Interviewer: The target is a Peptidase S24/S26A/S26B/S26C domain-containing protein from a Myxococcales bacterium.

Its sequence is: MLARLLKEGKPIRFFAQGRSMWPWIKAGDLVRIVPIDGPLRRGDVVLIERSPGDVLLHRLMEHQEGQLRLQGDHRNQDDGWFDRSQAIGKLAAIERKGRSIRISRFRALLLSRFLRRADGLLYRLRHFKVRR

The starting minibinder is: DEAEEFFEYAMNLFEKAVNAVVDDGDEGRAEKLHKQIEKELEEKEDDEELEDPIDFLKYLLKTFDEIVN

Backbone model:
């Protein structure tokens, strides 16, 4: 249903679930996805149809020769590579608690680097305290 | 850009707090740094462009407390 609307050039909205895009997209956020009408760029949040009815909404990390590499913002591993034809839409807007949320593609990539740095610091702290 | 500078500053303070515990065993200094970060977050709490960075930093501080205490 949702994939068909996007393929027909119609936007869709749904409530985000899970934590794979935390902290930039939180569970319960209302996300608006639009058809892709231009080039995709690193940092875009892309809706991929892996198989009929099986979709993934994650961040574009790399775009090469018609292939897209995606990764959830709160994931340690990427999702691998997808064919450009599997990209059926991209994130246009997020509404949280009735308010519009704006995070630029560039800022989101930058903040994701800080998330990885923070994970390393927390790892050091956990292993230090466990040993003591 | 201003958000980036704030986040870098706060992450540097958080790293110093972790280093104080891990490298120096100085939980008192780490607690002072933790409180300094909390103060910075309270001063920016109403800035909606910083909502997600602030939520992330609050998560870090909570996690730090859970590990240390």
């Amino acid at each position: 249903m949702l994939a068909r609307l996007l393929k027909e050039g119609k936007p869709i909205r749904f409530f985000a679930q899970g934590r794979s895009m935390w902290p930039w997209i939180k569970a319960g956020d209302l996300v608006r996805i639009v058809p892709i009408d231009g080039p995709l760029r690193r940092g875009d949040v892309v809706l991929i149809e892996r198989s009929p009815g099986d979709v993934l909404l994650h961040r574009l990390m790399e775009h090469q020769e018609g292939q897209l590499r995606l990764q959830g913002d709160h994931r340690n591993q990427d999702d691998g590579w997808f064919d450009r034809s599997q990209a059926i839409g991209k994130l246009a807007a997020i509404e949280r608690k009735g308010r519009s949320i704006r995070i630029s593609r560039f800022r989101a990539l930058l903040l994701s680097r800080f998330l990885r740095r923070a994970d390393g610091l927390l790892y050091r702290l956990r292993h230090f305290k466990v040993r003591r | 850009d201003e958000a980036e500078e704030f986040f870098e500053y706060a992450m540097n303070l958080f790293e110093k707090a972790v280093n104080a515990v891990v490298d120096d065993g100085d939980e008192g200094r780490a607690e002072k740094l933790h409180k300094q970060i909390e103060k910075e977050l309270e001063e920016k709490e109403d800035d909606e462009e910083l909502e997600d960075p602030i939520d992330f930093l609050k998560y870090l501080l909570k996690t730090f407390d859970e590990i240390v205490n």

Designer: Every structure and outcome here is computed, and none is measured.

Interviewer: The first step makes E4D and V18T in the binder's helix 1. The starting design has no reliable pose, so their original contacts are unknown. Does this variant lose predicted affinity?

Designer: Yes, predicted affinity is lost, and the starting design remains the baseline. The acid gets shorter and position 18 more polar, but the variant's pose is also uncertain, so contacts cannot explain the result.

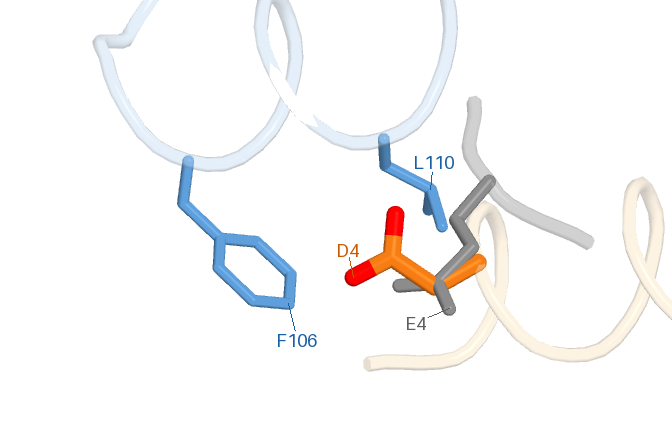
E4D with target F106 and L110, showing the old side chain in gray, the new one in orange and target residues in blue. These views use one predicted model apiece and draw its polar contacts as dashes; the text follows the consensus of the predictions, so the two can differ.

Interviewer: A3F replaces a helix 1 alanine whose contacts are likewise unknown. Is the modelled binding stronger or weaker than the baseline's?

Designer: Stronger in the model, so A3F is carried forward. The binder now has a defined pose, with F3 against target W24, R107 and L110. The large ring probably covers a patch that alanine is too small to reach.

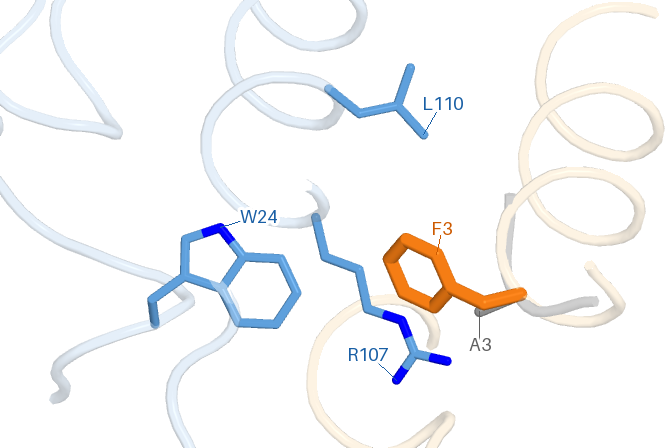
A3F with target W24, R107 and L110.

Interviewer: In helix 3, binder V68 rests on target L125. How does predicted binding shift, if at all, with V68M?

Designer: It doesn't shift appreciably, and valine stays. Methionine keeps that contact and adds a backbone hydrogen bond to target K129. Either hydrophobic side chain seems adequate here.

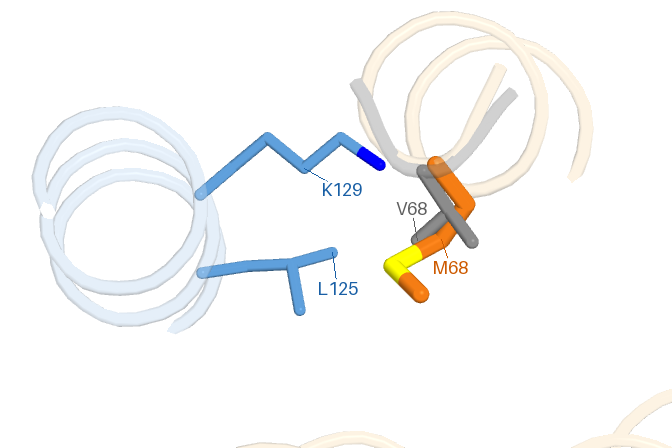
V68M with target L125 and K129.

Interviewer: Binder E4 touches target L110, while F64 in helix 3 touches target L125. E4V with F64P would impair recognition. True?

Designer: True, predicted recognition is severely impaired, and the pair is dropped. The binder can no longer be placed reliably. Proline lacks the backbone hydrogen a helix needs and may disrupt helix 3, though its effect cannot be separated from that of E4V.

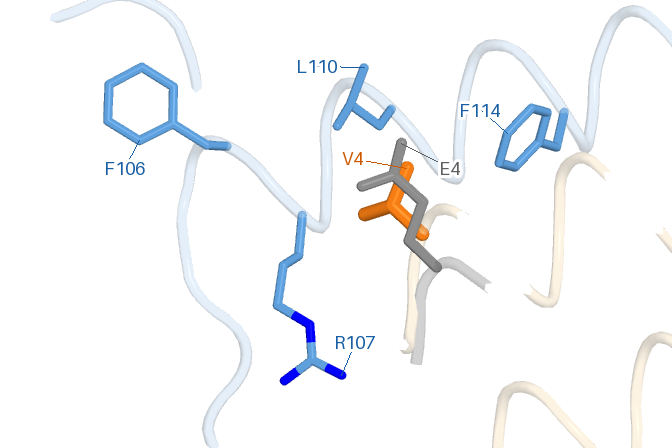
E4V with target F106, R107, L110 and F114.

Interviewer: E4L changes that same neighbor of target L110, and T63F replaces a helix 3 threonine lying against target L122. Does the variant lose affinity?

Designer: Yes, computed affinity falls, so neither is kept. Again the pose is uncertain, leaving no contacts to explain why. Extra hydrophobic bulk at an interface does not guarantee a better fit.

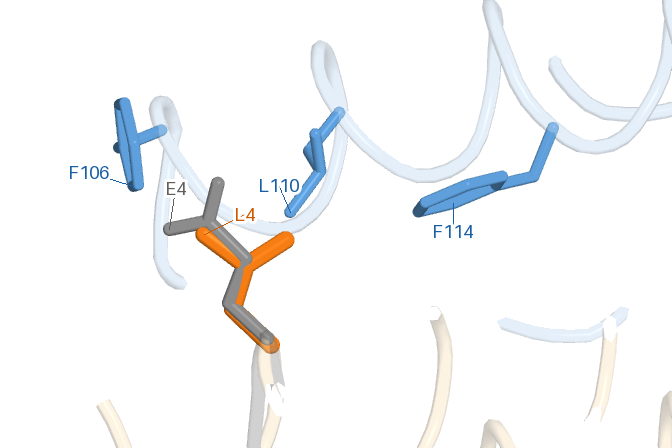
E4L with target F106, L110 and F114, with the variant laid onto the earlier design's pose.

Interviewer: E27D shortens a helix 2 glutamate that forms a salt bridge with target K129. Is this a stronger or weaker binder?

Designer: Neither, it is predicted to be about on par, and E27 stays. Aspartate makes no lasting target contact. Binder D1 also loses its salt bridge to target R107, and binder V18 leaves target L121. These interactions appear to contribute little at this stage.

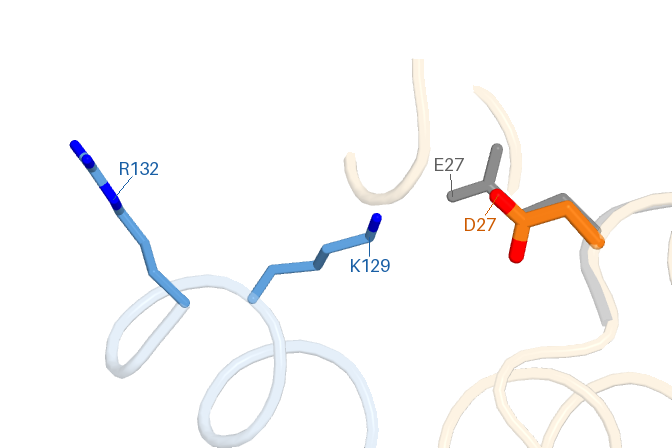
E27D with target K129 and R132.

Interviewer: F3S removes the ring lying on target W24, R107 and L110, while F64Y adds a hydroxyl to the ring on target L125. Can you tell me how binding shifts?

Designer: Predicted binding shifts downward, and the baseline stands. Y64 still meets target L125, but S3 only grazes target R107, which also loses its bridge to binder D1. The missing ring is the likelier cause, given the A3F result, although this pair does not isolate it.

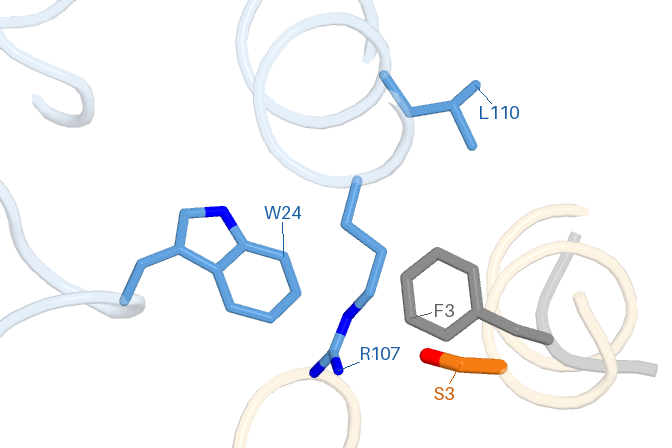
F3S with target W24, R107 and L110.

Interviewer: E51R reverses a helix 3 charge that pairs with target R99. That would impair recognition. True?

Designer: Not true; modelled recognition stays about steady, and E51 is retained. Arginine finds no stable partner, while binder P53 replaces F56 against target L111. The salt bridge may be worth little, as is common for charges exposed to water.

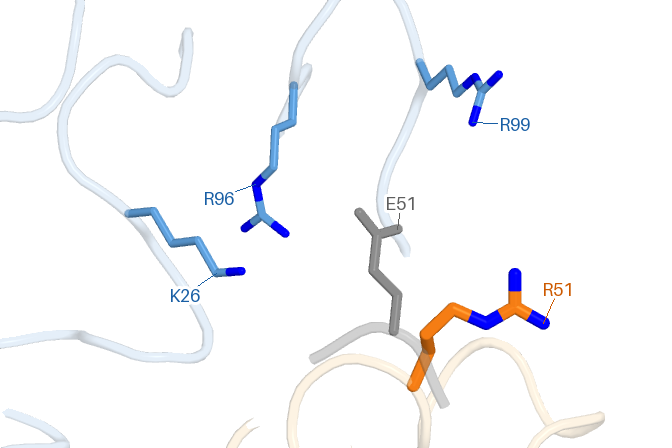
E51R with target K26, R96 and R99.

Interviewer: D47N in a binder loop comes with L57F in helix 3. Neither original residue touches the target consistently. Is affinity lost?

Designer: No, there is a large predicted gain, and both join the baseline. Neither new residue holds a target contact, but the interface changes elsewhere. Binder F3 reaches target L111, F7 meets target W24, and E51 bridges to target K26. Binder D1 and E49 lose their bridges to target R107, and M11 leaves target A118. The mutations may adjust how the binder's helices sit, but neither can take the credit alone.

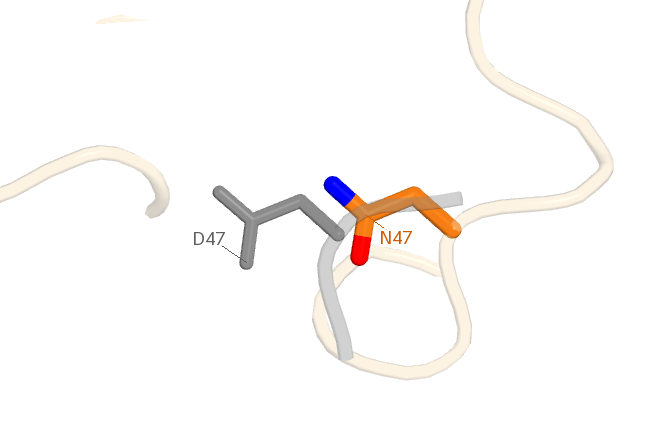
D47N, with no target residue close enough to be drawn.

Interviewer: In helix 3, L60 lies against target A118 and L122, and F64 against target L125. Does L60K with F64L make a stronger or weaker binder?

Designer: Much weaker by prediction, so both are discarded. K60 forms a salt bridge with target D119, while L64 only brushes target L122 and L125. Binder M11 and F14 reach target A118 and E27 bridges to target K129, but binder P53 and D55 come away from target W24 and P23, respectively. The new contacts probably cannot repay the lost packing.

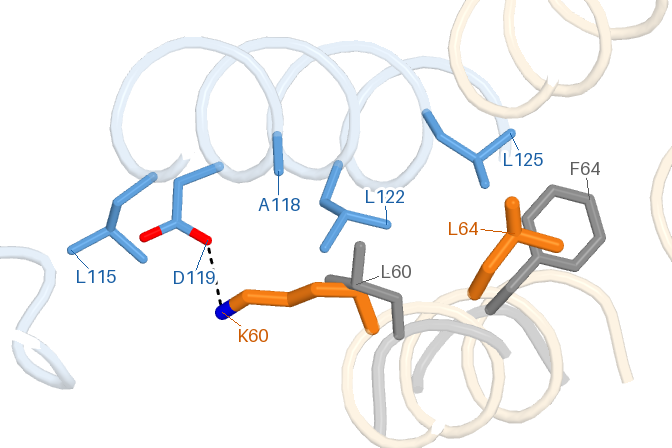
L60K and F64L with target L115, A118, D119, L122 and L125.

Interviewer: In helix 1, E4 now touches target F106 and L110, and V22 touches target L125 and F128. Which way, if any, does binding move with E4L plus V22I?

Designer: Sharply downward in the model, and the baseline holds. L4 keeps only target L110, while I22 adds target R124. Binder E8 and D23 lose their bridges to target R117 and R124, and F3 leaves target L110. Those losses may outweigh the return of binder D1 to target R107 and M11 to target A118. Either mutation could be responsible.

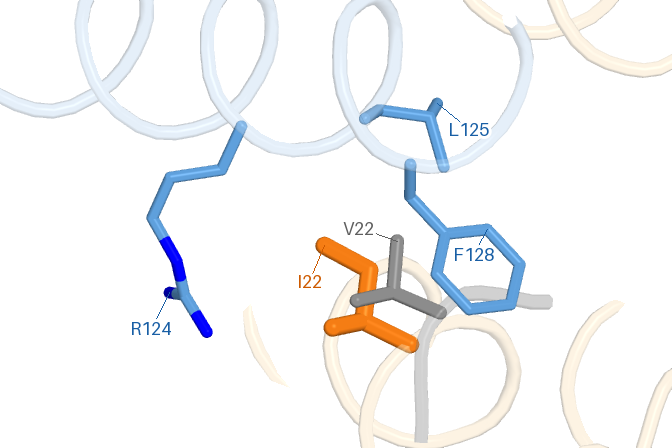
V22I with target R124, L125 and F128.

Interviewer: Binder P53, early in helix 3, sits against target W24. P53K would impair recognition. True?

Designer: True, expected recognition is greatly impaired, so proline stays. Lysine ends up near the similarly charged target R107. Binder E4 loses target F106 and D55 loses target P23, though M11 gains target A118. Charge repulsion and the loss of proline's fit against tryptophan are plausible causes.

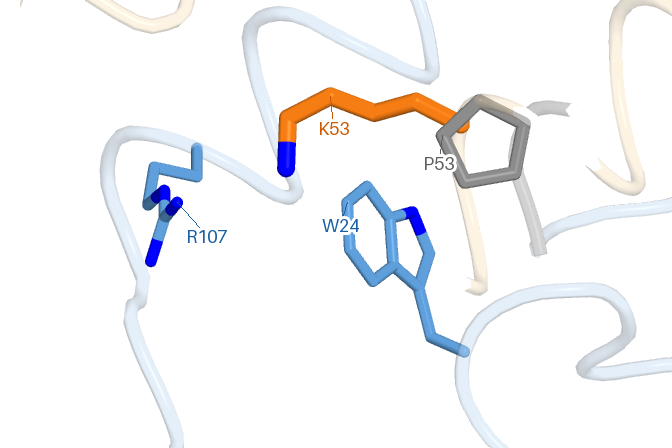
P53K with target W24 and R107.

Interviewer: Y59F takes the hydroxyl off a helix 3 tyrosine that contacts target W22 and H74. Does that cost affinity?

Designer: No, predicted affinity is essentially preserved, and the baseline keeps Y59. Phenylalanine meets the same residues, suggesting that the ring does the work.

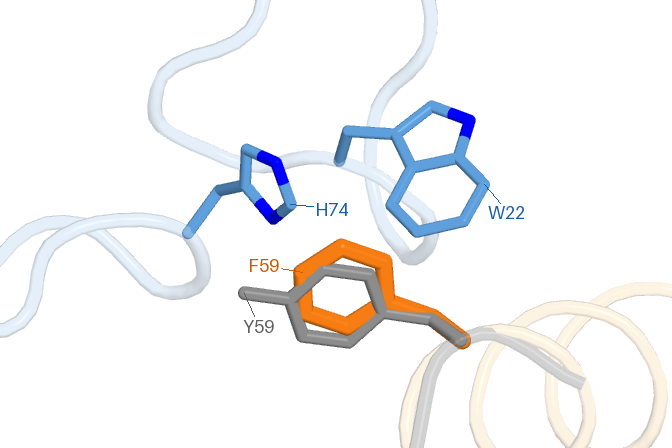
Y59F with target W22 and H74.

Interviewer: F56G removes a helix 3 side chain nestled among target P23, W24, L115 and A118. Stronger or weaker?

Designer: Far weaker, as computed, and F56 stays. No dependable pose remains. Glycine probably leaves a hydrophobic gap, and its flexibility may loosen the helix too.

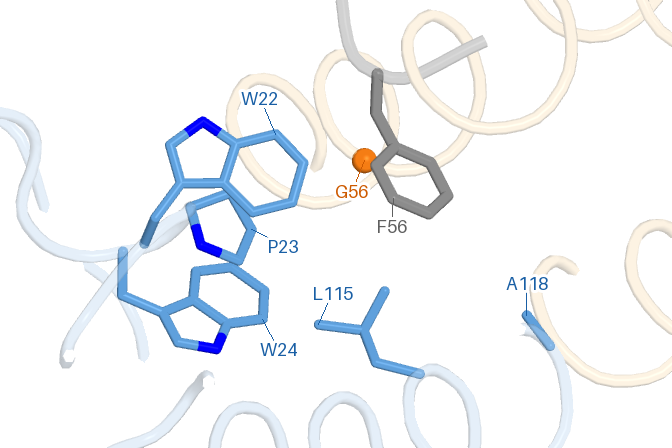
F56G with target W22, P23, W24, L115 and A118.

Interviewer: In helix 1, E15 bridges to target R117 and leans on target L121. How does binding respond to E15N?

Designer: Predicted binding hardly moves, so E15 remains. Asparagine keeps the contact with target L121 without the bridge. Binder V22 gains target R124, and V68 loses target L125. The charge at position 15 appears dispensable.

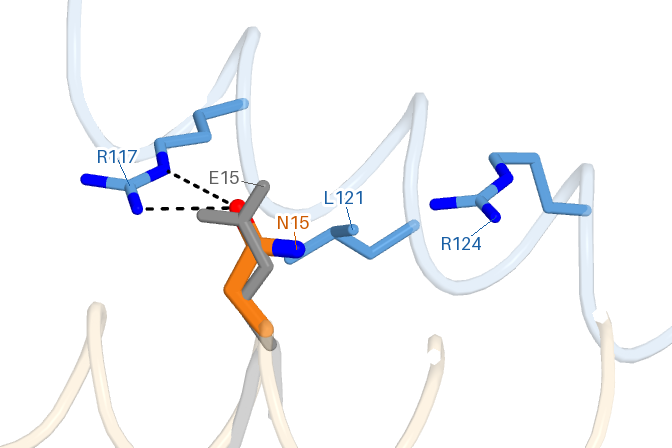
E15N with target R117, L121 and R124.

Interviewer: F7M replaces a helix 1 ring that touches target W24, L111 and F114. It would impair recognition. True?

Designer: Not true; predicted recognition improves, and F7M enters the baseline. Methionine keeps target W24 and F114 but not L111, and binder F56 loses target A118. A flexible chain may fit more comfortably, but the contacts alone don't explain the gain.

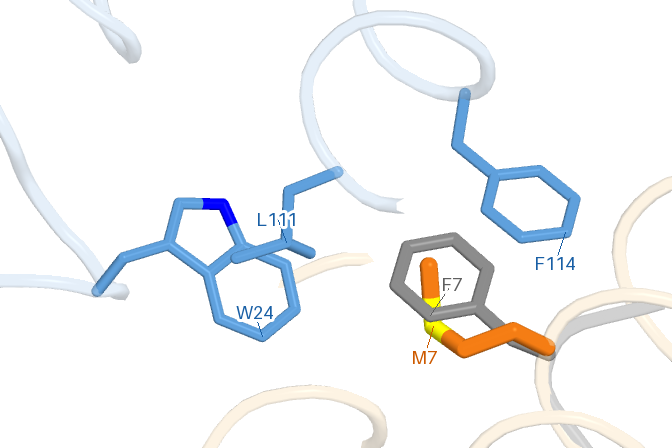
F7M with target W24, L111 and F114.

Interviewer: In helix 3, D55 touches target W22 and P23 and pairs with target K26. Does the D55A variant lose affinity?

Designer: Yes, the predicted loss is large, and D55 is kept. Alanine has no persistent target contact. Binder F3 and M7 both leave target W24, and E4 leaves target F106, although binder D1, M7 and M11 gain target R107, L111 and A118, respectively. The aspartate probably anchors the binder to the target loop carrying W24.

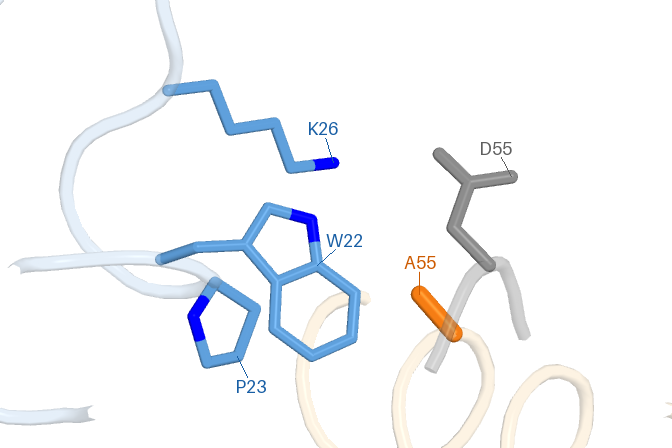
D55A with target W22, P23 and K26.

Interviewer: Which design comes out best overall?

Designer: The one carrying A3F, F7M, D47N and L57F. It is predicted to bind far better than the start, with a confidently modelled interface.

Its sequence is: DEFEEFMEYAMNLFEKAVNAVVDDGDEGRAEKLHKQIEKELEEKEDNEELEDPIDFFKYLLKTFDEIVN

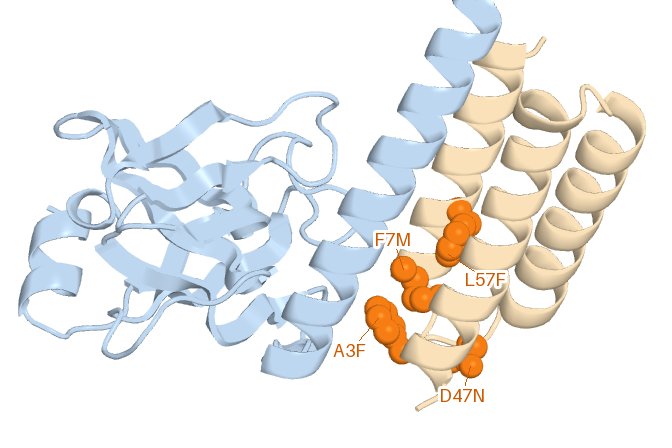
The final complex, with the target pale blue, the binder pale orange and side chains that differ from the start as orange spheres.

Interviewer: What does this target want from a binder?

Designer: The predictions favor helices 1 and 3 covering the target's W22 to K26 loop and its hydrophobic helical surface. Around target W24, they favor aromatic rings at binder positions 3 and 56, methionine over phenylalanine at 7, and proline at 53, with aspartate at 55 pairing with target K26. Either tyrosine or phenylalanine serves at 59. Binder N47 and F57 are favored as a pair, apparently acting indirectly.

Along target A118, L122 and L125, the predictions favor keeping binder L60, T63 and F64, as well as E4 near target L110, though that evidence comes only from paired mutations. Binder position 68 accepts valine or methionine, and the salt bridges tested at 15, 27 and 51 seem individually expendable. The changes to avoid are stripping the rings at 3 or 56, trimming D55 to alanine, placing a positive charge beside target R107 and, probably, putting proline deep within helix 3.